# Substitutions in a nanobody against a DUF3558 protein

The target is a DUF3558 domain-containing protein from Amycolatopsis albispora. The site spans several strands, a loop and a neighbouring helical surface.

Target sequence: MRDISACELLDMALAGKNFPAGEDSDIGSENGCITNKYGMAAALDLDDRQGLADARPDPTKTYEGDINGRPILQVRENDGSSGMCKIFLEVAAKSRAIVSVTLGTKGTTDQACDEAGSVAQAIEPHLPSAVGN

Starting nanobody sequence: QVQLVESGGGSVQPGESLRLSCQASGRSVSTLGMAWYRQAPGKQRELVARITTGGLKLYGDSAWGRFTISRDNTRNTVYLQMTSLNVEDTAVYYCNGADRDYSGPDDPDNYWGRGTQVTVSS

Predicted structure:
């Protein structure tokens, strides 16, 4: 995924939702992007060093599934005052995309997962095929 | 006036397959977050599978790898294909629809079917 910009994908997925242009971030991967608006933070990380199996999240907070046959994990979190949701999308055995949404005070994990799902569904067609890797 | 009607339940032996159907009326299934829940006697309802309005699919731990949720907008129907059934899958299976993709079973704005019995016994 080195030829794919995380900020281009994230900005495309958030078009019309009043987010500022995404800013490069290397906290999660060398190809990451973050943007914030009032009450919501959104991030996309494109990682070519770890696959879906390497995520190893808390199984009590995780749901397994797919978008268009592409394997995903949905990880539900909160810190007591805001909801957080991450969706990991498989790209290859050692390659994944990670969508993260954190809501501010009074936001719920269900609401964070609605937004993370919307971003994941928008970017999925632009990721390399999981089958032909 | 959303109504959901399940069908396809029945009695099968371990290892067999069943396909459940949920026919909706009053609204298109394309505008609802749709799910299957199940409830065995003496247990709480648990999520089996969910499909969002955008086609994202999620599965509970007991269903992952064996069950598949799908939606046919032309027939206004949601399906649950169940394979490799075992005795622990015996339950009443409920179709669920909601305005939100991730509502829980206790949300008062959910729509529920009456359920269909699935019994797995040798």
């Amino acid at each position: 995924m080195r030829d794919i910009s995380a900020c281009e994908l994230l900005d495309m997925a958030l078009a019309g939702k009043n987010f500022p242009a995404g800013e490069d971030s290397d906290i999660g991967s060398e190809n990451g992007c973050i943007t914030n608006k009032y009450g919501m933070a959104a991030a996309l990380d494109l990682d070519d060093r770890q696959g879906l199996a390497d995520a190893r999240p808390d199984p009590t907070k995780t749901y397994e599934g797919d978008i268009n046959g592409r394997p995903i994990l949905q990880v539900r979190e909160n810190d007591g005052s805001s909801g957080m949701c991450k969706i990991f999308l498989e790209v290859a055995a050692k390659s994944r995309a990670i969508v993260s949404v954190t809501l501010g005070t009074k936001g719920t994990t269900d609401q964070a997962c609605d937004e993370a799902g919307s971003v994941a569904q928008a970017i999925e067609p632009h990721l390399p095929s999981a089958v032909g890797n | 006036q959303v109504q959901l009607v399940e069908s396809g339940g029945g009695s099968v032996q371990p290892g067999e397959s069943l396909r459940l159907s949920c026919q909706a009326s009053g609204r298109s299934v394309s505008t609802l977050g749709m799910a299957w829940y199940r409830q065995a006697p003496g247990k709480q309802r648990e999520l089996v599978a969910r499909i969002t309005t955008g086609g994202l699919k999620l599965y509970g731990d007991s269903a992952w790898g064996r069950f598949t949720i799908s939606r046919d907008n032309t027939r206004n129907t949601v399906y649950l294909q169940m394979t490799s059934l075992n005795v622990e899958d015996t339950a009443v299976y409920y179709c669920n629809g909601a305005d939100r993709d991730y509502s829980g079973p206790d949300d008062p704005d959910n729509y529920w079917g009456r359920g269909t019995q699935v019994t797995v016994s040798s």

The nanobody's CDR2 pairs backbone to backbone with the target strand carrying Glu64 and Asp66, while CDR3 lies near the target's helical Asp114. Every structure and binding verdict here comes from prediction, not measurement. Each mutant is built on and compared with the reference, the best design so far, and all substitutions are in the binder.

1. What does Y59A do in CDR2, where Tyr59 rests on target Gly65 and makes a backbone hydrogen bond with Glu64? The mutant ranks lower than the starting design. Alanine keeps the backbone bond, but the Gly65 contact goes, as does binder Leu56's contact with target Ile72. The ring may help seat CDR2.

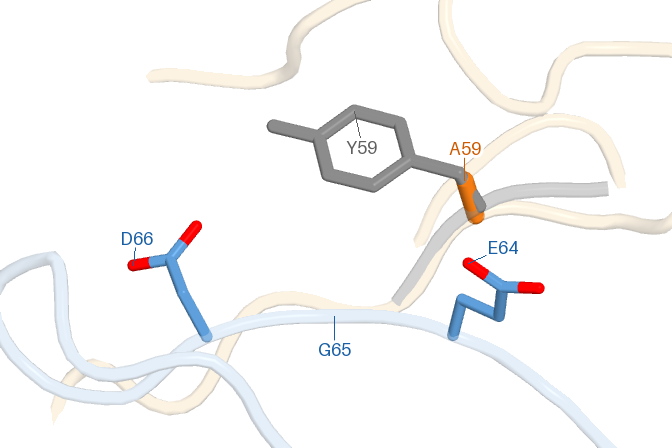
Y59A is shown beside target Glu64, Gly65 and Asp66, with the old side chain gray, the new one orange and target residues blue. Each close-up shows one of several predicted models, with close polar atoms joined by dashes; the text follows the consensus of the predictions, so the two can differ.

2. Asp101 in CDR3 sits near the like-charged target Asp114, so how does D101Q fare? It ranks about level, and the reference stays. Glutamine packs against Asp114 without the negative charge, which suggests that the repulsion costs little.

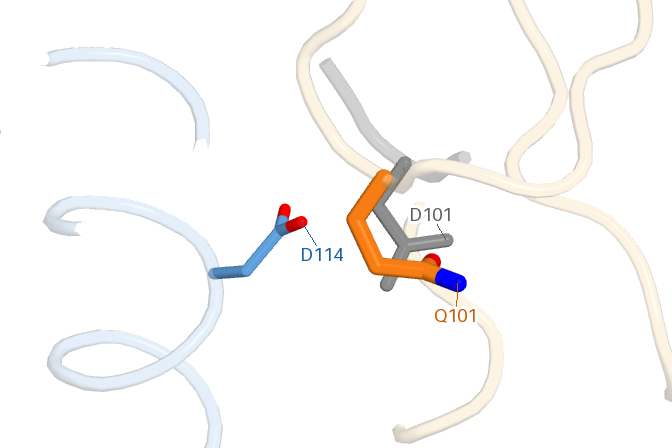
D101Q is shown beside target Asp114.

3. Leu58 in CDR2 lies against target Tyr63 and Gln74; what follows from L58F? The substitution is expected to reduce affinity. Phenylalanine keeps those contacts and reaches target Ile72, but binder Thr52 and Leu56 lose their hydrogen bonds to target Gln121. The larger ring probably nudges the loop out of position.

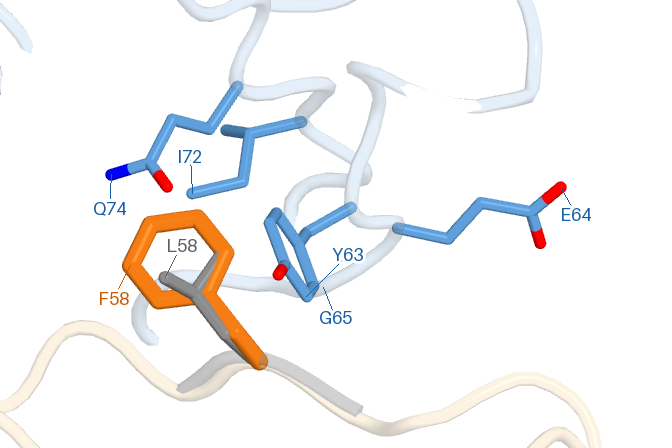
L58F is shown with target Tyr63, Ile72 and Gln74.

4. How does L56V compare, given that Leu56 in CDR2 nestles against target Ile67, Ile72 and Gln121 and bonds to Gln121 through its backbone? It scores below the reference. Valine touches target Ile67 and Gly117 but misses Ile72, and the Gln121 hydrogen bonds from binder positions 52 and 56 disappear. Leucine's reach and shape seem to suit this hydrophobic patch.

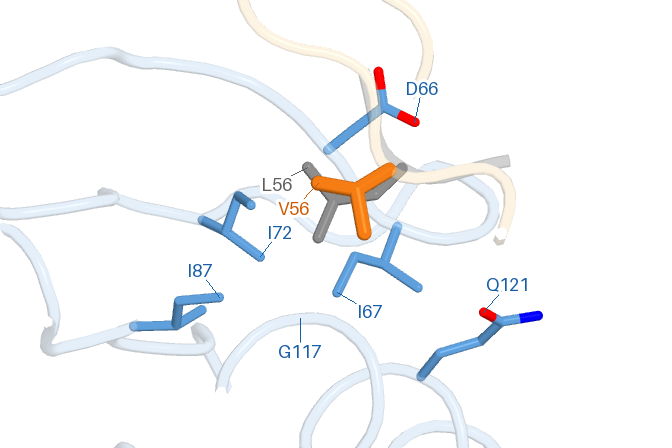
L56V is shown with target Ile67, Ile72, Gly117 and Gln121.

5. Binder Gly54 in CDR2 grazes target Gln121, Leu56 covers the isoleucine patch, and Tyr102 in CDR3 rests on target Cys113 and Asp114. What happens with G54M, L56I and Y102R together? The mutant ranks far lower. Met54 packs against target Gly117, Ser118 and Gln121, bonding to the last through its backbone, but binder Thr52 loses its own bond there. Ile56 makes the same contacts as valine, and Arg102 hardly reaches Asp114. Branching near the backbone may fit position 56 poorly, though no substitution is isolated here.

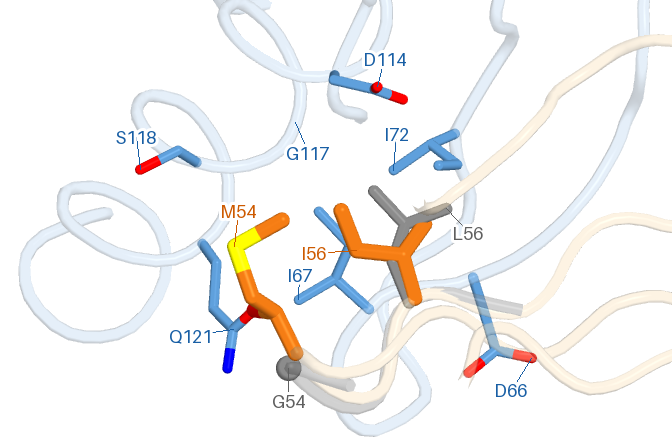
L56I and G54M are shown with target Ile67, Ile72, Gly117, Ser118 and Gln121.

6. What comes of Y59R, R100P and Y102V, which replace the tyrosines on target Gly65 and on Cys113 and Asp114, plus a CDR3 arginine that skims target Asp110? Together they are expected to reduce affinity. Arg59 keeps the backbone bond and forms salt bridges with target Glu64 and Asp66, Pro100 makes no lasting contact, and Val102 meets Asp110. The binder shifts, however, and its framework Trp64 loses hold of target Glu64 and Gly65, which may outweigh the new charge pairs.

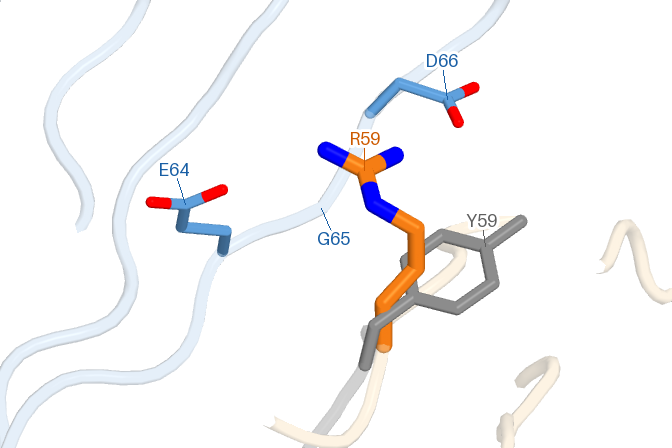
Y59R is shown beside target Glu64, Gly65 and Asp66.

7. Gly55 in CDR2 brushes target Asp66 and Gln121, binder Leu58 contacts target Tyr63 and Gln74, and binder Asp101 neighbours target Asp114. Where do G55D, L58F and D101E leave the design? It scores far below the reference, with no reliable placement on the target. L58F is unfavorable alone, and an aspartate near Asp66 might add repulsion, but there are no contacts to confirm this.

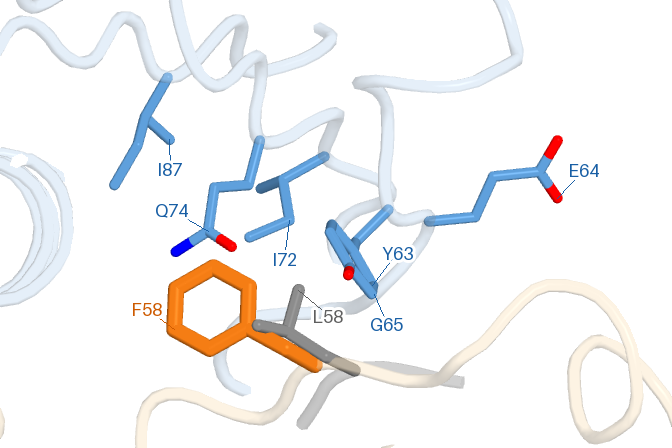
L58F is shown with target Tyr63, Ile72, Gln74 and Ile87.

8. What is the effect of K57T, where Lys57 in CDR2 lies along target Asp66 and pairs with its backbone? The mutant ranks lower. Threonine preserves the pairing and adds hydrogen bonds to Asp66, yet gives up the packing. A long, positive side chain probably suits this acidic neighbour better.

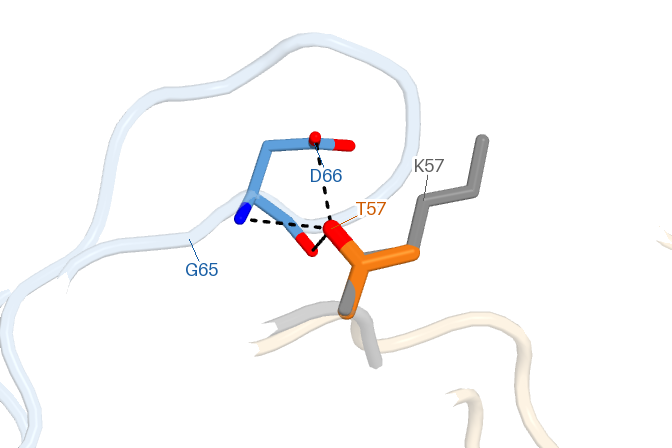
K57T is shown beside target Gly65 and Asp66.

9. How do G54I, L58I and Y59F fare, replacing the glycine near target Gln121, the leucine on Tyr63 and Gln74, and the tyrosine along Glu64 and Gly65? A large reduction in affinity is expected. No dependable binding arrangement emerges, so contacts cannot explain the result or single out a substitution.

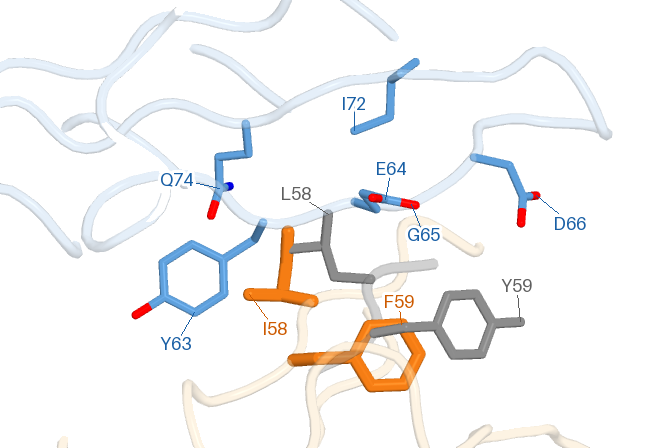
L58I and Y59F are shown with target Tyr63, Glu64, Gly65 and Gln74.

10. Thr52 in CDR2 hydrogen-bonds to target Gln121, while binder Leu56 and Tyr59 cover the target's isoleucine patch and Gly65. What do T52A, L56E and Y59L do? This mutant ranks far lower, and its position on the target is uncertain. Removing a hydroxyl, putting a charge on a hydrophobic patch and losing a ring could each contribute.

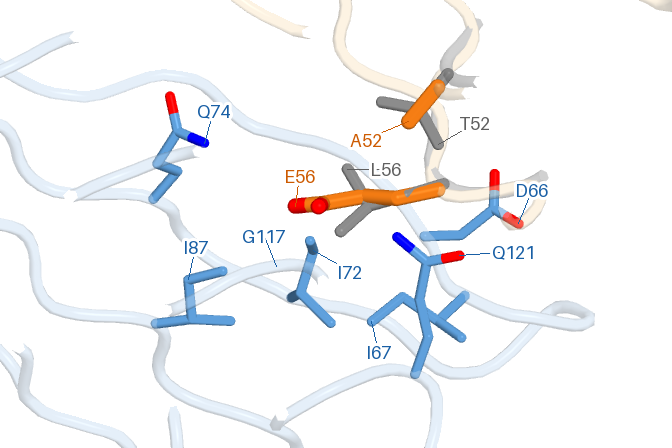
L56E and T52A are shown with target Ile67, Ile72 and Gln121.

11. What about L56H alone, at the leucine touching target Ile67, Ile72 and Gln121? It scores far below the reference, which is still the starting design. The complex cannot be modelled with confidence, plausibly because a flat, polar ring is a poor partner for the isoleucines.

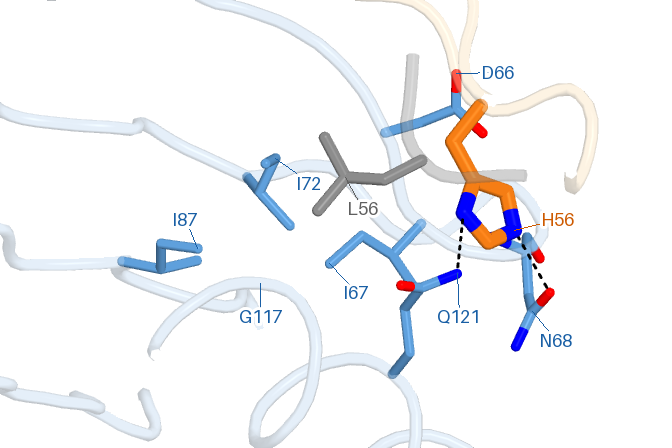
L56H is shown with target Ile67, Ile72 and Gln121.

12. Binder Gly55 lightly touches target Asp66 and Gln121, Lys57 pairs with target Asp66, and Tyr102 sits on target Cys113 and Asp114. How does the combination G55K, K57R and Y102K compare? It ranks higher and becomes the reference, carrying all three substitutions forward. Lys55 packs against target Asn68, and its backbone bonds to the Asn68 backbone and to Gln121. Arg57 keeps lysine's contacts and adds a salt bridge to Asp66, while Lys102 only grazes Asp114. The CDR2 gains likely outweigh the lost CDR3 packing, although the individual effects are not separated.

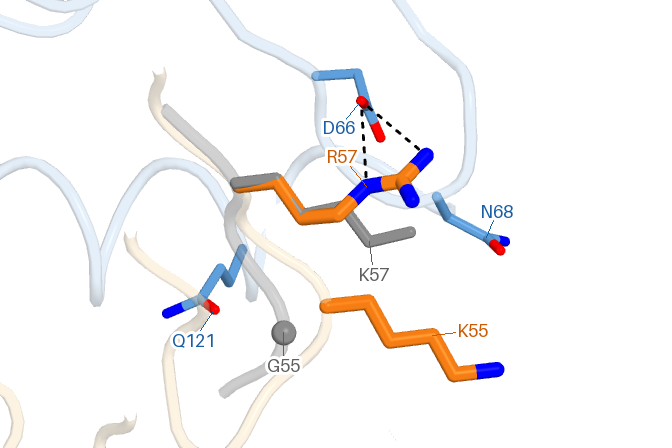
K57R and G55K are shown with target Asp66, Asn68 and Gln121.

13. What follows from G54N, K55I and L58S, at the glycine near target Gln121, the lysine on Asn68 and the leucine on Tyr63 and Gln74? They are expected to reduce affinity sharply. No trustworthy placement results, so lost packing at binder positions 55 and 58 is only a possible cause.

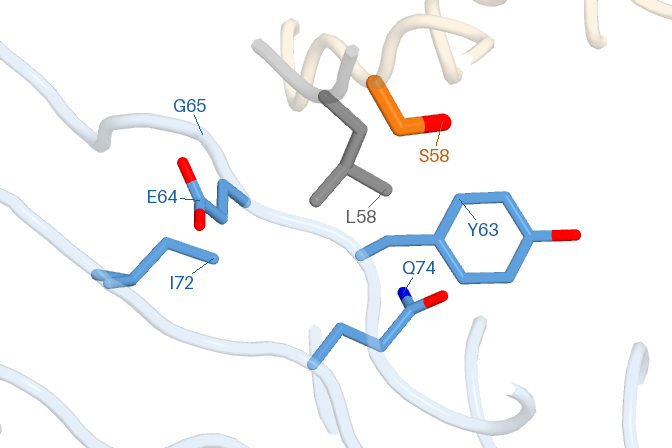
L58S is shown with target Tyr63, Ile72 and Gln74.

14. K55N and L58N again replace the residues on target Asn68 and on Tyr63 and Gln74, while K102Y restores tyrosine where lysine skims target Asp114. How does this mutant fare? It ranks far lower. Asn55 now just brushes target Glu64 and Gly65. Asn58 touches target Tyr63 and bonds to the backbone of Pro59, Thr60 and Thr62, and Tyr102 lands on target Tyr63 and Arg76. These changed partners suggest that the binder has slid out of register.

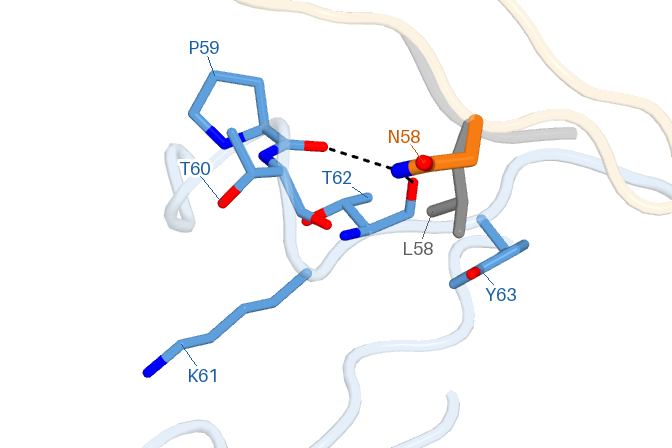
L58N is shown with target Pro59, Thr60, Thr62 and Tyr63, the old binder overlaid on the new pose.

15. What does K102H do, given that Lys102 makes only glancing contact with target Asp114? It is expected to enhance affinity and is kept. His102 packs against target Asp110, Cys113 and Asp114, hydrogen-bonds to Gln74 and Asp114, and also bonds to Asp114 through its backbone. Binder Arg100 gains a salt bridge to Asp114, though binder Asp107 comes near the like-charged Asp110. A compact ring that both packs and hydrogen-bonds appears to suit this polar surface.

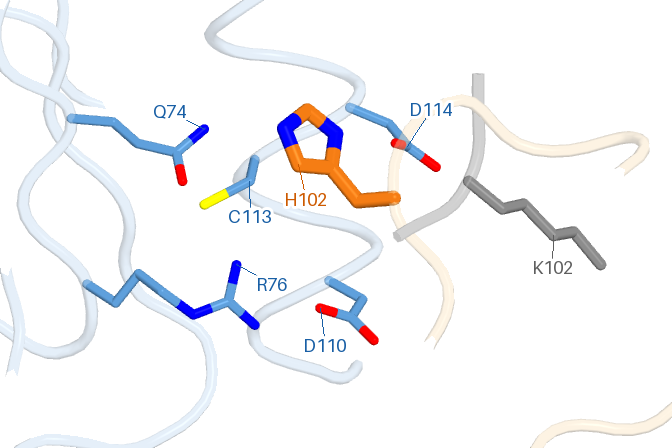
K102H is shown with target Gln74, Asp110, Cys113 and Asp114.

The best design overall carries G55K, K57R and Y102H relative to the start. It ranks far higher than the starting nanobody, and its interface is predicted with confidence.

Final sequence: QVQLVESGGGSVQPGESLRLSCQASGRSVSTLGMAWYRQAPGKQRELVARITTGKLRLYGDSAWGRFTISRDNTRNTVYLQMTSLNVEDTAVYYCNGADRDHSGPDDPDNYWGRGTQVTVSS

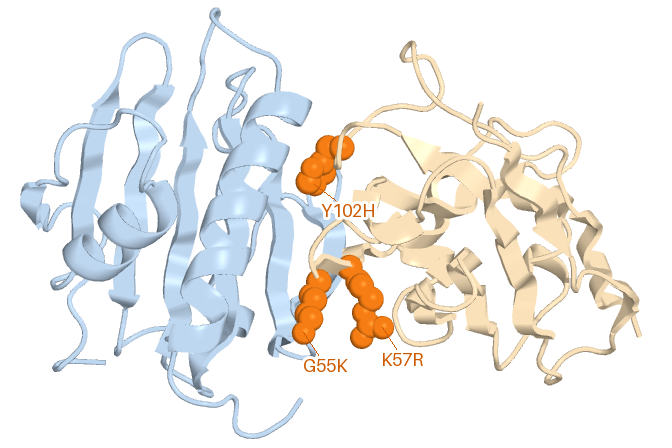
The whole final complex is shown with the target pale blue, the binder pale orange and the side chains that differ from the start as orange spheres.

The predictions favor a binder whose CDR2 backbone pairs with target Glu64, Asp66 and Asn68 while the loop, including Thr52, keeps its hydrogen bonds to target Gln121. They favor leucine at 56 on target Ile67 and Ile72, leucine at 58 on Tyr63 and Gln74, and tyrosine at 59 over Gly65, flanked by the binder's framework Leu47 and Trp64. Long, positive side chains at 55 and 57 belong to the preferred combination. In CDR3, histidine at 102 is favored, joining Arg100 at target Asp114.

The predictions disfavor shorter or polar residues at binder position 56, a bulky ring at 58, and small side chains at 57 or 59. Removing the negative charge at 101 makes little difference, and added contacts tend not to pay when existing packing or hydrogen bonds along the target strand and at Gln121 are lost in exchange.